The starting design is an 83-residue minibinder of four helices, set against a nuclear transport factor 2 family protein from Rotaria sp. Silwood1. Nothing here was measured: the structures and every effect on binding are a model's predictions.

Target sequence: MTEQEEKNIRLVKEYMQISYDSERSSSKNVAYLVASDNKFIAPTTFLNTHNCQAYADEHGITEIDYLIAKDDQVALCYSTEGRIPAIGRKAKWTAAALYKFNSEGKITLFIKEWDKLLMWKQLGFPLEEATKIPST

Starting binder: QSFFFGEFGFDDEARRRFRELMRFAEKPYDKAEARGKEEEYFEKYEEELAATLLELAEQAEEEGDIDLYNFIMNIYYVLRNRR

Predicted starting complex, target first:
């Protein structure tokens, strides 16, 4: 593993530590890690409310299962959790992410996928909404 | 806008208020759960939570935030059908 690849791993973990901390999670607090022209991609899903993970009031990374660094990229699979206190529901699910860096060590691309159906079922959301085919 | 949560986190009024509501509910729910008295929590807070959720859904819709609107409405559904 190159020194740059080792640094990229540390930067991903730093980004995730901030992003998954309910008190520190914000665009301002991670701006120093991200290129100004970055892209965020949450690839297509059947769900019309695929953003439940982002709104969980208390969440965190419970485990990084796999992590691979190659050249300017870091890919990982991890487990996370969240809950919706108002309805007393909790969910744990898995996610996969890809980070890409520029020559200045800033994140230029972030791709994320997670098991939205697993999350949806645990929260008690209507299953018929989870199986709808997106109109486009 | 946040690379991770920017679209959904702290920049829009409805999203900020939604997170505040979730934080507000956390302590009362945790206290009731620790004593095995979750039904007391819902008896006390359900109507207020339901009303606030609908208000926030309306605000999310006014802001054009369809994802938040749908998320809040799913929470509302679960709250009203928890029995």
């Amino acid at each position: 593993m190159t020194e740059q690849e080792e640094k990229n791993i540390r930067l991903v973990k730093e980004y995730m530590q901030i992003s998954y901390d309910s008190e520190r999670s914000s665009s301002k607090n991670v701006a120093y890690l991200v290129a100004s022209d970055n892209k965020f991609i949450a690839p297509t899903t059947f769900l019309n409310t695929h953003n439940c993970q982002a709104y969980a009031d208390e969440h965190g990374i419970t485990e990084i299962d796999y992590l691979i660094a190659k050249d300017d990229q870091v890919a990982l699979c991890y487990s996370t959790e969240g809950r919706i206190p108002a309805i007393g529901r909790k969910a744990k699910w898995t996610a996969a992410a890809l980070y890409k860096f520029n020559s200045e060590g800033k994140i230029t691309l972030f791709i994320k996928e997670w098991d939205k159906l697993l999350m949806w079922k645990q929260l008690g959301f209507p299953l018929e909404e989870a199986t709808k085919i997106p109109s486009t | 806008q946040s690379f991770f949560f920017g679209e959904f986190g702290f920049d829009d009024e409805a999203r900020r208020r939604f997170r505040e509501l979730m934080r507000f509910a956390e302590k009362p729910y945790d206290k009731a759960e620790a004593r095995g008295k979750e039904e007391e929590y819902f008896e006390k807070y359900e109507e207020e939570l339901a009303a606030t959720l609908l208000e926030l859904a309306e605000q999310a819709e006014e802001e054009g935030d369809i994802d938040l609107y749908n998320f809040i409405m799913n929470i509302y559904y679960v709250l009203r059908n928890r029995r």

In helix 1, the binder's F4 rests on target Y15 and F110. Helix 2 lays M22 against target D57 and A86, while E26 and D30 form salt bridges with target R83. Helices 3 and 4 bring hydrophobic side chains, including F42, F71, I75 and V78, onto a patch formed by target I84, I87 and F125. Swaps always refer to the binder, and each round builds on the current lead, initially this design.

## Round 1

Q: Is predicted binding worse or better with F4->L + F5->E + I66->Y?

A: Better, and this becomes the current lead. The pose shifts, and position 4 leaves target Y15 and F110 for S27 and A31. Binder E7 now hydrogen-bonds to target Y15 and packs against F110, while the backbone of binder F3 bonds to target N38. Neither E5 nor Y66 makes steady contact. A reseated helix 1 may explain the gain, but no single swap can be credited.

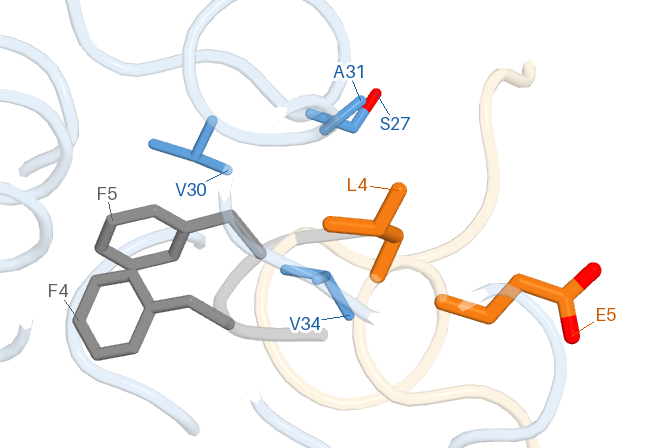
F4->L + F5->E near target S27 and A31, with old side chains gray, new ones orange and target residues blue. Only one of the repeated predictions is pictured each time, with dashes for its possible hydrogen bonds; a bond that most other predictions lack is treated as absent in the text.

## Round 2

Q: Is E7->D + F8->Y + F71->L predicted to strengthen or weaken binding?

A: To weaken it greatly, leaving no reliable pose. In the lead, E7 forms a salt bridge with target K112, F8 nestles against target S19, S26, S27 and V30, and F71 covers target I84 and F125. Aspartate shortens the reach, tyrosine adds a hydroxyl and leucine removes a ring; any could be responsible.

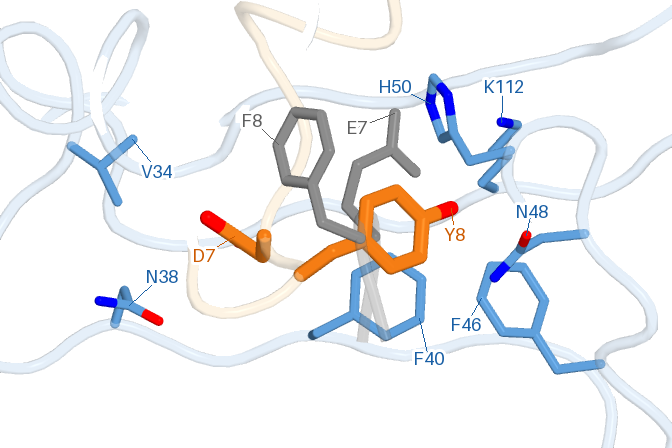
F8->Y + E7->D overlaid on the lead's pose, near target F40, H50 and K112.

## Round 3

Q: Following S2->A + F3->Y + E26->A, how does modelled binding compare with the current lead's?

A: It is comparable, so the lead stays. The pose shifts, and position 3 trades target Y15, V34 and F110 for I41. Binder E26 loses its salt bridge to target R83, but also an unfavorable closeness to target D57. Gains and losses may cancel.

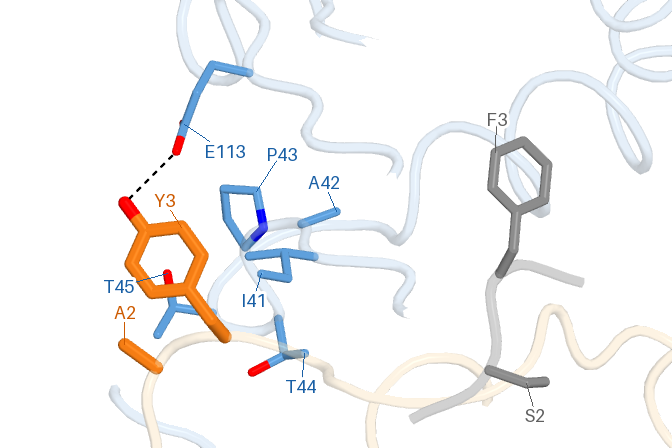
F3->Y + S2->A beside target I41, A42 and P43.

## Round 4

Q: How does G6->A + D67->E + F71->H look for predicted binding?

A: Very poor; the model cannot place the binder with confidence. G6 and D67 only graze the target in the lead. Histidine puts a polar ring where F71 meets hydrophobic target I84 and F125, a plausible cost, though the other swaps may contribute.

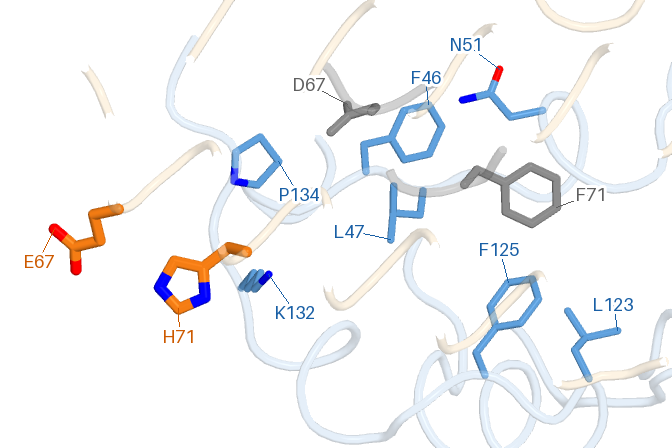
F71->H + D67->E overlaid on the lead's pose, near target F46, N51 and F125.

## Round 5

Q: Is computed binding worse or better with D30->E + Y41->A + V78->M?

A: Far worse, with no trustworthy pose. Alanine cannot make Y41's hydrogen bond to the backbone of target A86. Longer side chains may also disturb D30's salt bridge with target R83 and V78's fit among target I87, G124 and F125.

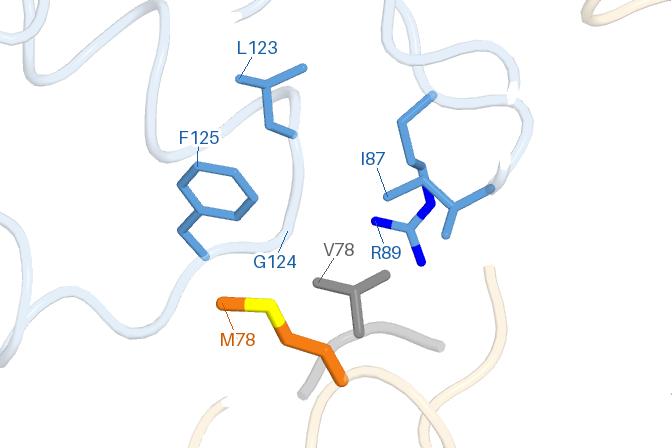
V78->M overlaid on the lead's pose, near target I87, G124 and F125.

## Round 6

Q: Should M22->I + E26->W + V78->N strengthen or weaken binding?

A: It is predicted to weaken it sharply, and no dependable pose emerges. M22 and E26 both lie against target P85, where branching or a bulky ring may fit badly. Asparagine also brings a polar amide into V78's largely hydrophobic seat.

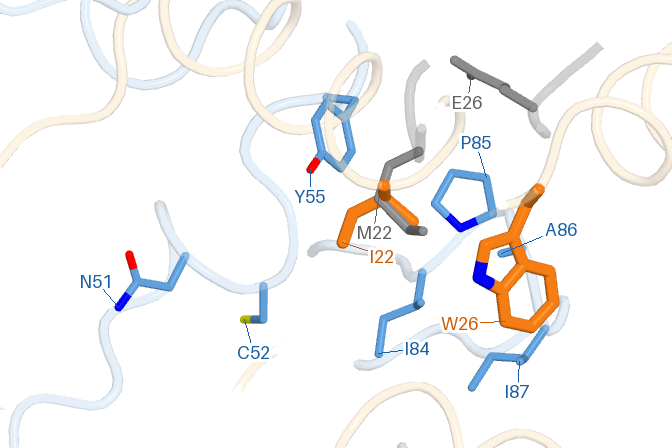
E26->W + M22->I overlaid on the lead's pose, near target Y55, P85 and A86.

## Round 7

Q: After L4->F + M22->E + Y66->E, how does the binder compare with the current lead?

A: It is predicted to bind much worse, with its placement uncertain. Phenylalanine undoes the round 1 swap beside target S27 and A31. Glutamate puts a charge where M22 packs against target Y55, P85 and A86, which could be costly. Y66 has no steady contact to lose.

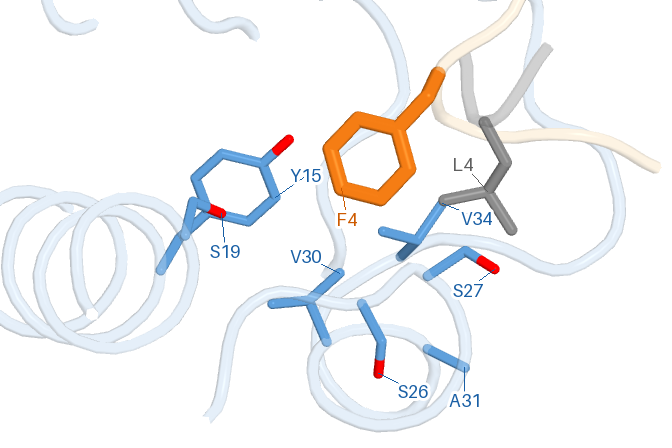
L4->F near target S27, V30 and A31.

## Round 8

Q: What is the outlook for binding with Y41->F + E47->D + Q59->E?

A: Unremarkable: predicted binding is about unchanged, and the lead stays. F41 lacks the hydroxyl that bonds to the backbone of target A86 and only brushes that loop, so the bond appears dispensable. Positions 47 and 59 have no steady target contact before or after.

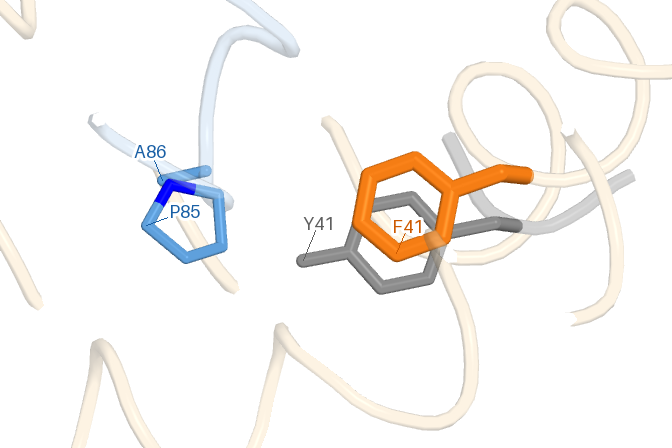
Y41->F beside target P85 and A86.

## Round 9

Q: Does predicted binding get worse or better with F3->M + F8->W + F71->M?

A: Much worse, with no credible pose. F3 lies against target Y15, V34, I107 and F110, and flexible methionine may not replace a flat ring there or at position 71. Tryptophan could also be too large for F8's site.

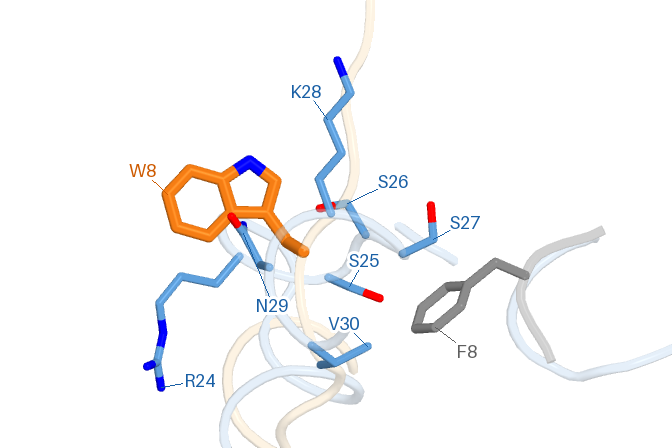
F8->W overlaid on the lead's pose, near target S26, S27 and V30.

## Round 10

Q: Is G6->L + E7->R + Y29->S expected to strengthen or weaken binding?

A: To weaken it severely, leaving the pose unresolved. Arginine reverses the charge that pairs with target K112. Leucine adds bulk near target F40, and serine removes the ring lying on target I87 and G88. Each could hurt.

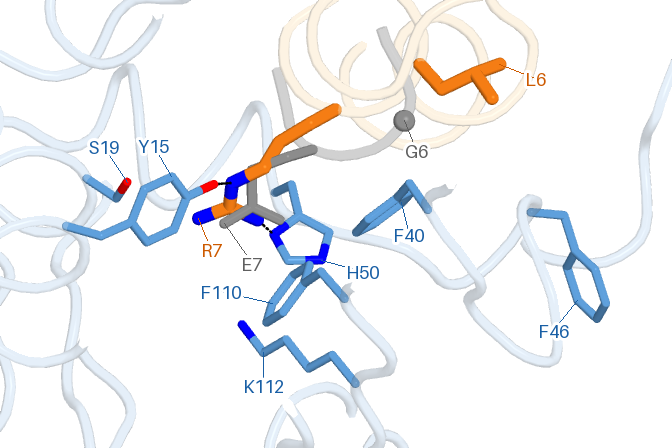
E7->R + G6->L near target Y15, F40 and K112.

## Round 11

Q: Following F8->I + F18->Y + F71->L, how does predicted binding measure up to the current lead's?

A: It falls far short, and the model settles on no pose. F18 merely skims target Y55, so suspicion falls mainly on losing the well-packed rings of F8 and F71.

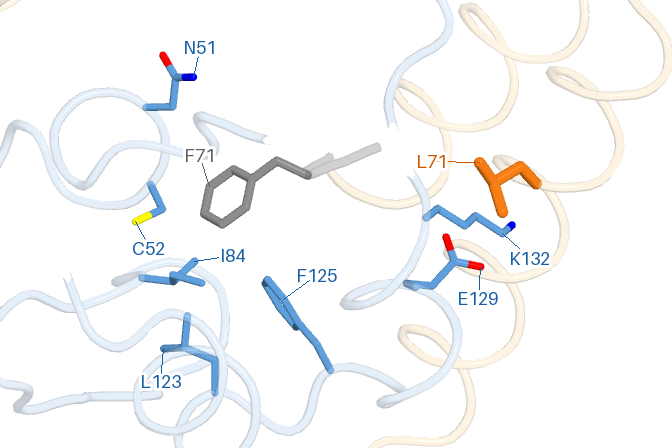
F71->L overlaid on the lead's pose, near target C52, I84 and F125.

## Round 12

Q: How does F10->E + F18->L + E20->R look for binding?

A: About the same in the model, so the lead stays. L18 touches target Y55 as lightly as F18 does, and positions 10 and 20 make no steady contact. The interface's fringe seems to tolerate even changes of charge.

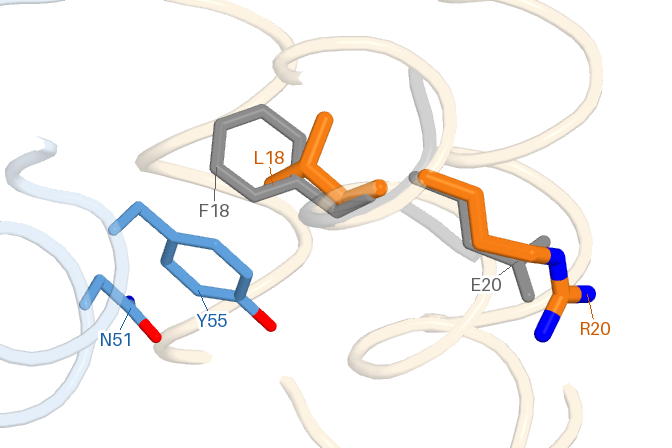
F18->L + E20->R with target N51 and Y55.

## Round 13

Q: Is modelled binding worse or better with G6->Y + R19->I + F42->M?

A: Far worse, without a convincing pose. Tyrosine may not fit where G6 passes target F40 and N48. The other swaps alter R19's packing against target Y55 and F42's against target I87, so the cause is uncertain.

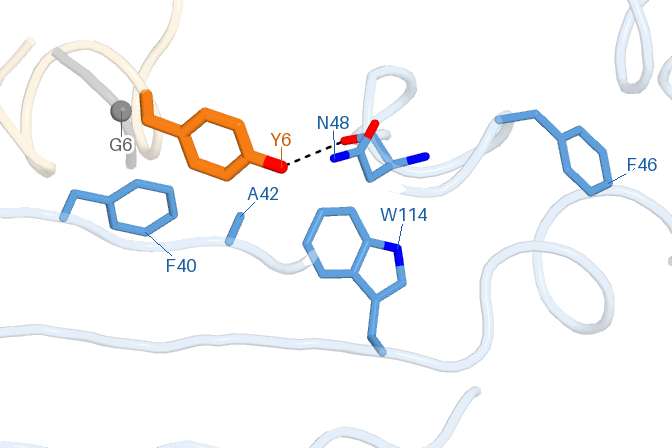
G6->Y near target F40, F46 and N48.

## Round 14

Q: Is Q1->H + E7->H + L79->I predicted to strengthen or weaken binding?

A: To weaken it greatly. H7 keeps a hydrogen bond to target Y15 but loses the salt bridge to K112, suggesting that the charge matters. However, position 1 also loses its backbone bond to target F40, and binder M22, Y41 and V78 shed contacts. I79 still meets target I87.

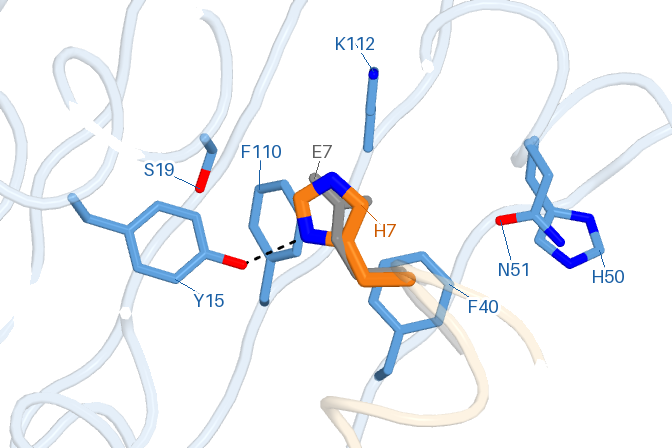
E7->H among target Y15, F110 and K112.

## Round 15

Q: After F10->P + F18->Y + E26->A, how does the binder compare with the current lead?

A: It is predicted to bind better, and it becomes the current lead. A26 gives up the salt bridge to target R83 but escapes the like charge of D57, and binder A25 joins it against target P85. Y18 lightly touches target Y55 and I84, while P10 makes no steady contact. Relieved repulsion may help, but E26->A also appears in the neutral round 3, so the credit stays with the combination.

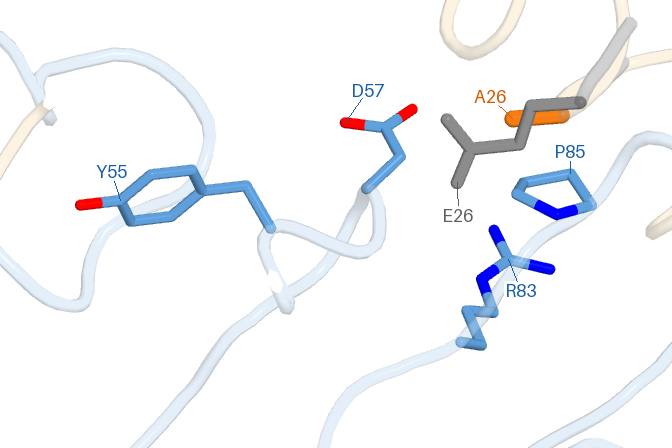
E26->A near target D57, R83 and P85.

## Round 16

Q: What is the predicted outlook with E7->K + Y41->S + F71->Y?

A: Very poor; binding deteriorates and the pose shifts. K7 loses the hydrogen bond to target Y15 and the salt bridge to K112, and S41 loses its hold on the backbone of target P85. Y71 still packs against target I84 and F125, making the charge reversal a likelier culprit.

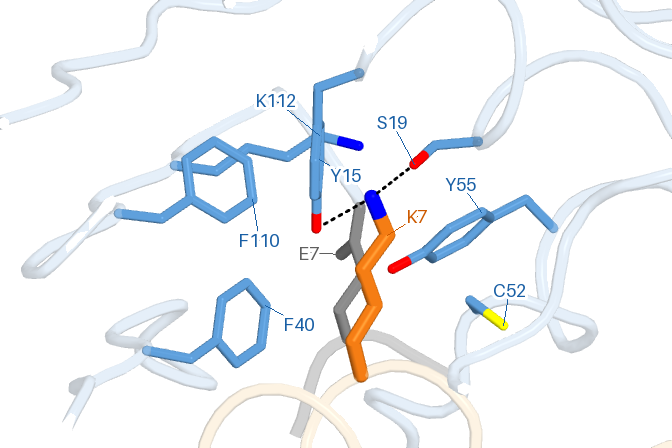
E7->K near target Y15, F110 and K112.

## Round 17

Q: Is predicted binding worse or better with L4->A + Y18->L + F71->I?

A: Far worse, with no reliable placement. Leucine at position 18 is tolerated in round 12, which points toward reduced packing by position 4 against target S27 and A31, or by position 71 against target I84 and F125.

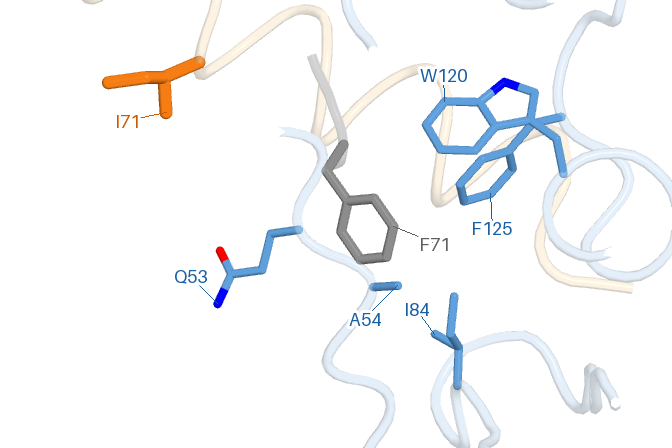
F71->I overlaid on the lead's pose, near target I84, W120 and F125.

## Round 18

Q: Is F8->Y + R15->Q + F42->I expected to strengthen or weaken binding?

A: To weaken it markedly, leaving the pose in doubt. R15 has no steady target contact. F8's site may lack room for a hydroxyl, or isoleucine may cover target I87 less well than F42 does.

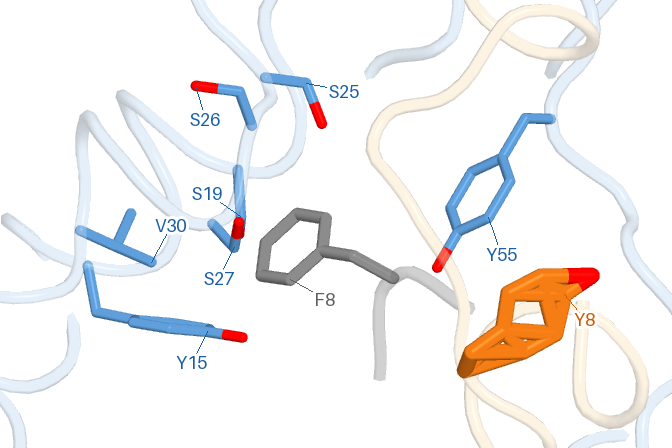
F8->Y overlaid on the lead's pose, near target S19, S27 and V30.

## Round 19

Q: Following R15->S + F42->L + N74->F, how does computed binding compare with the current lead's?

A: It is much worse. L42 still meets target I87, F74 adds target F46 and L47 to its contact with F125, and S15 stays clear. Meanwhile, binder A25 and A26 lose their packing on target P85. That may outweigh the additions, though the contacts do not fully explain so large a drop.

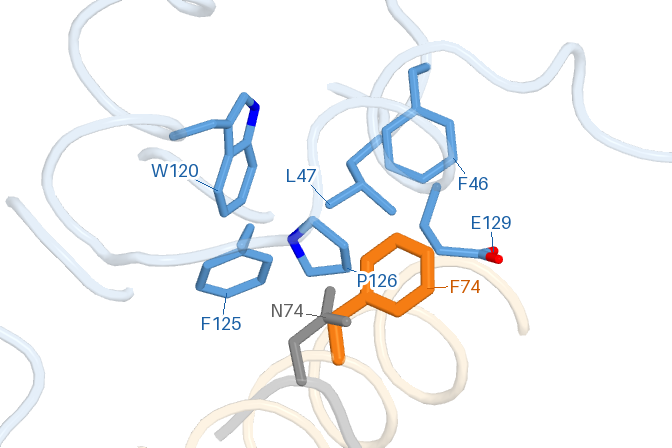
N74->F near target F46, L47 and F125.

## What the target wants

The best design comes from round 15 and is predicted to bind far better than the start, with a confidently modelled interface. It carries F4->L + F5->E + I66->Y from round 1, plus F10->P + F18->Y + E26->A.

Final binder: QSFLEGEFGPDDEARRRYRELMRFAAKPYDKAEARGKEEEYFEKYEEELAATLLELAEQAEEEGDYDLYNFIMNIYYVLRNRR

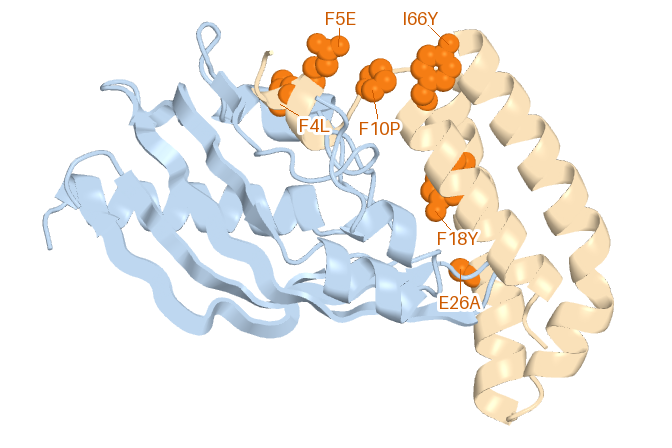
The final complex, with the target pale blue, the binder pale orange and the changed side chains as orange spheres.

Because swaps always come in groups, preferences at single positions are inferences. In binder helix 1, the predictions favor leucine at 4 against target S27 and A31, glycine at 6, glutamate at 7 reaching target Y15 and K112, and phenylalanine at 8 beside target S19 and V30. Binder F3 packs extensively around target Y15 and F110, although a tyrosine variant scores similarly in a shifted pose.

Along the target's 83 to 88 stretch, they favor methionine at binder position 22, small alanines at 25 and 26 against target P85, and aspartate at 30 paired with target R83. The target's I84, I87 and F125 patch calls for hydrophobic cover from binder F42, F71, I75, V78 and L79.

The predictions argue against enlarging binder G6, shortening E7 or removing its negative charge, and replacing F8, M22, F42, F71 or V78, even with similar side chains. Peripheral binder positions such as 10, 18, 20, 47 and 59 appear to leave the most room for variation.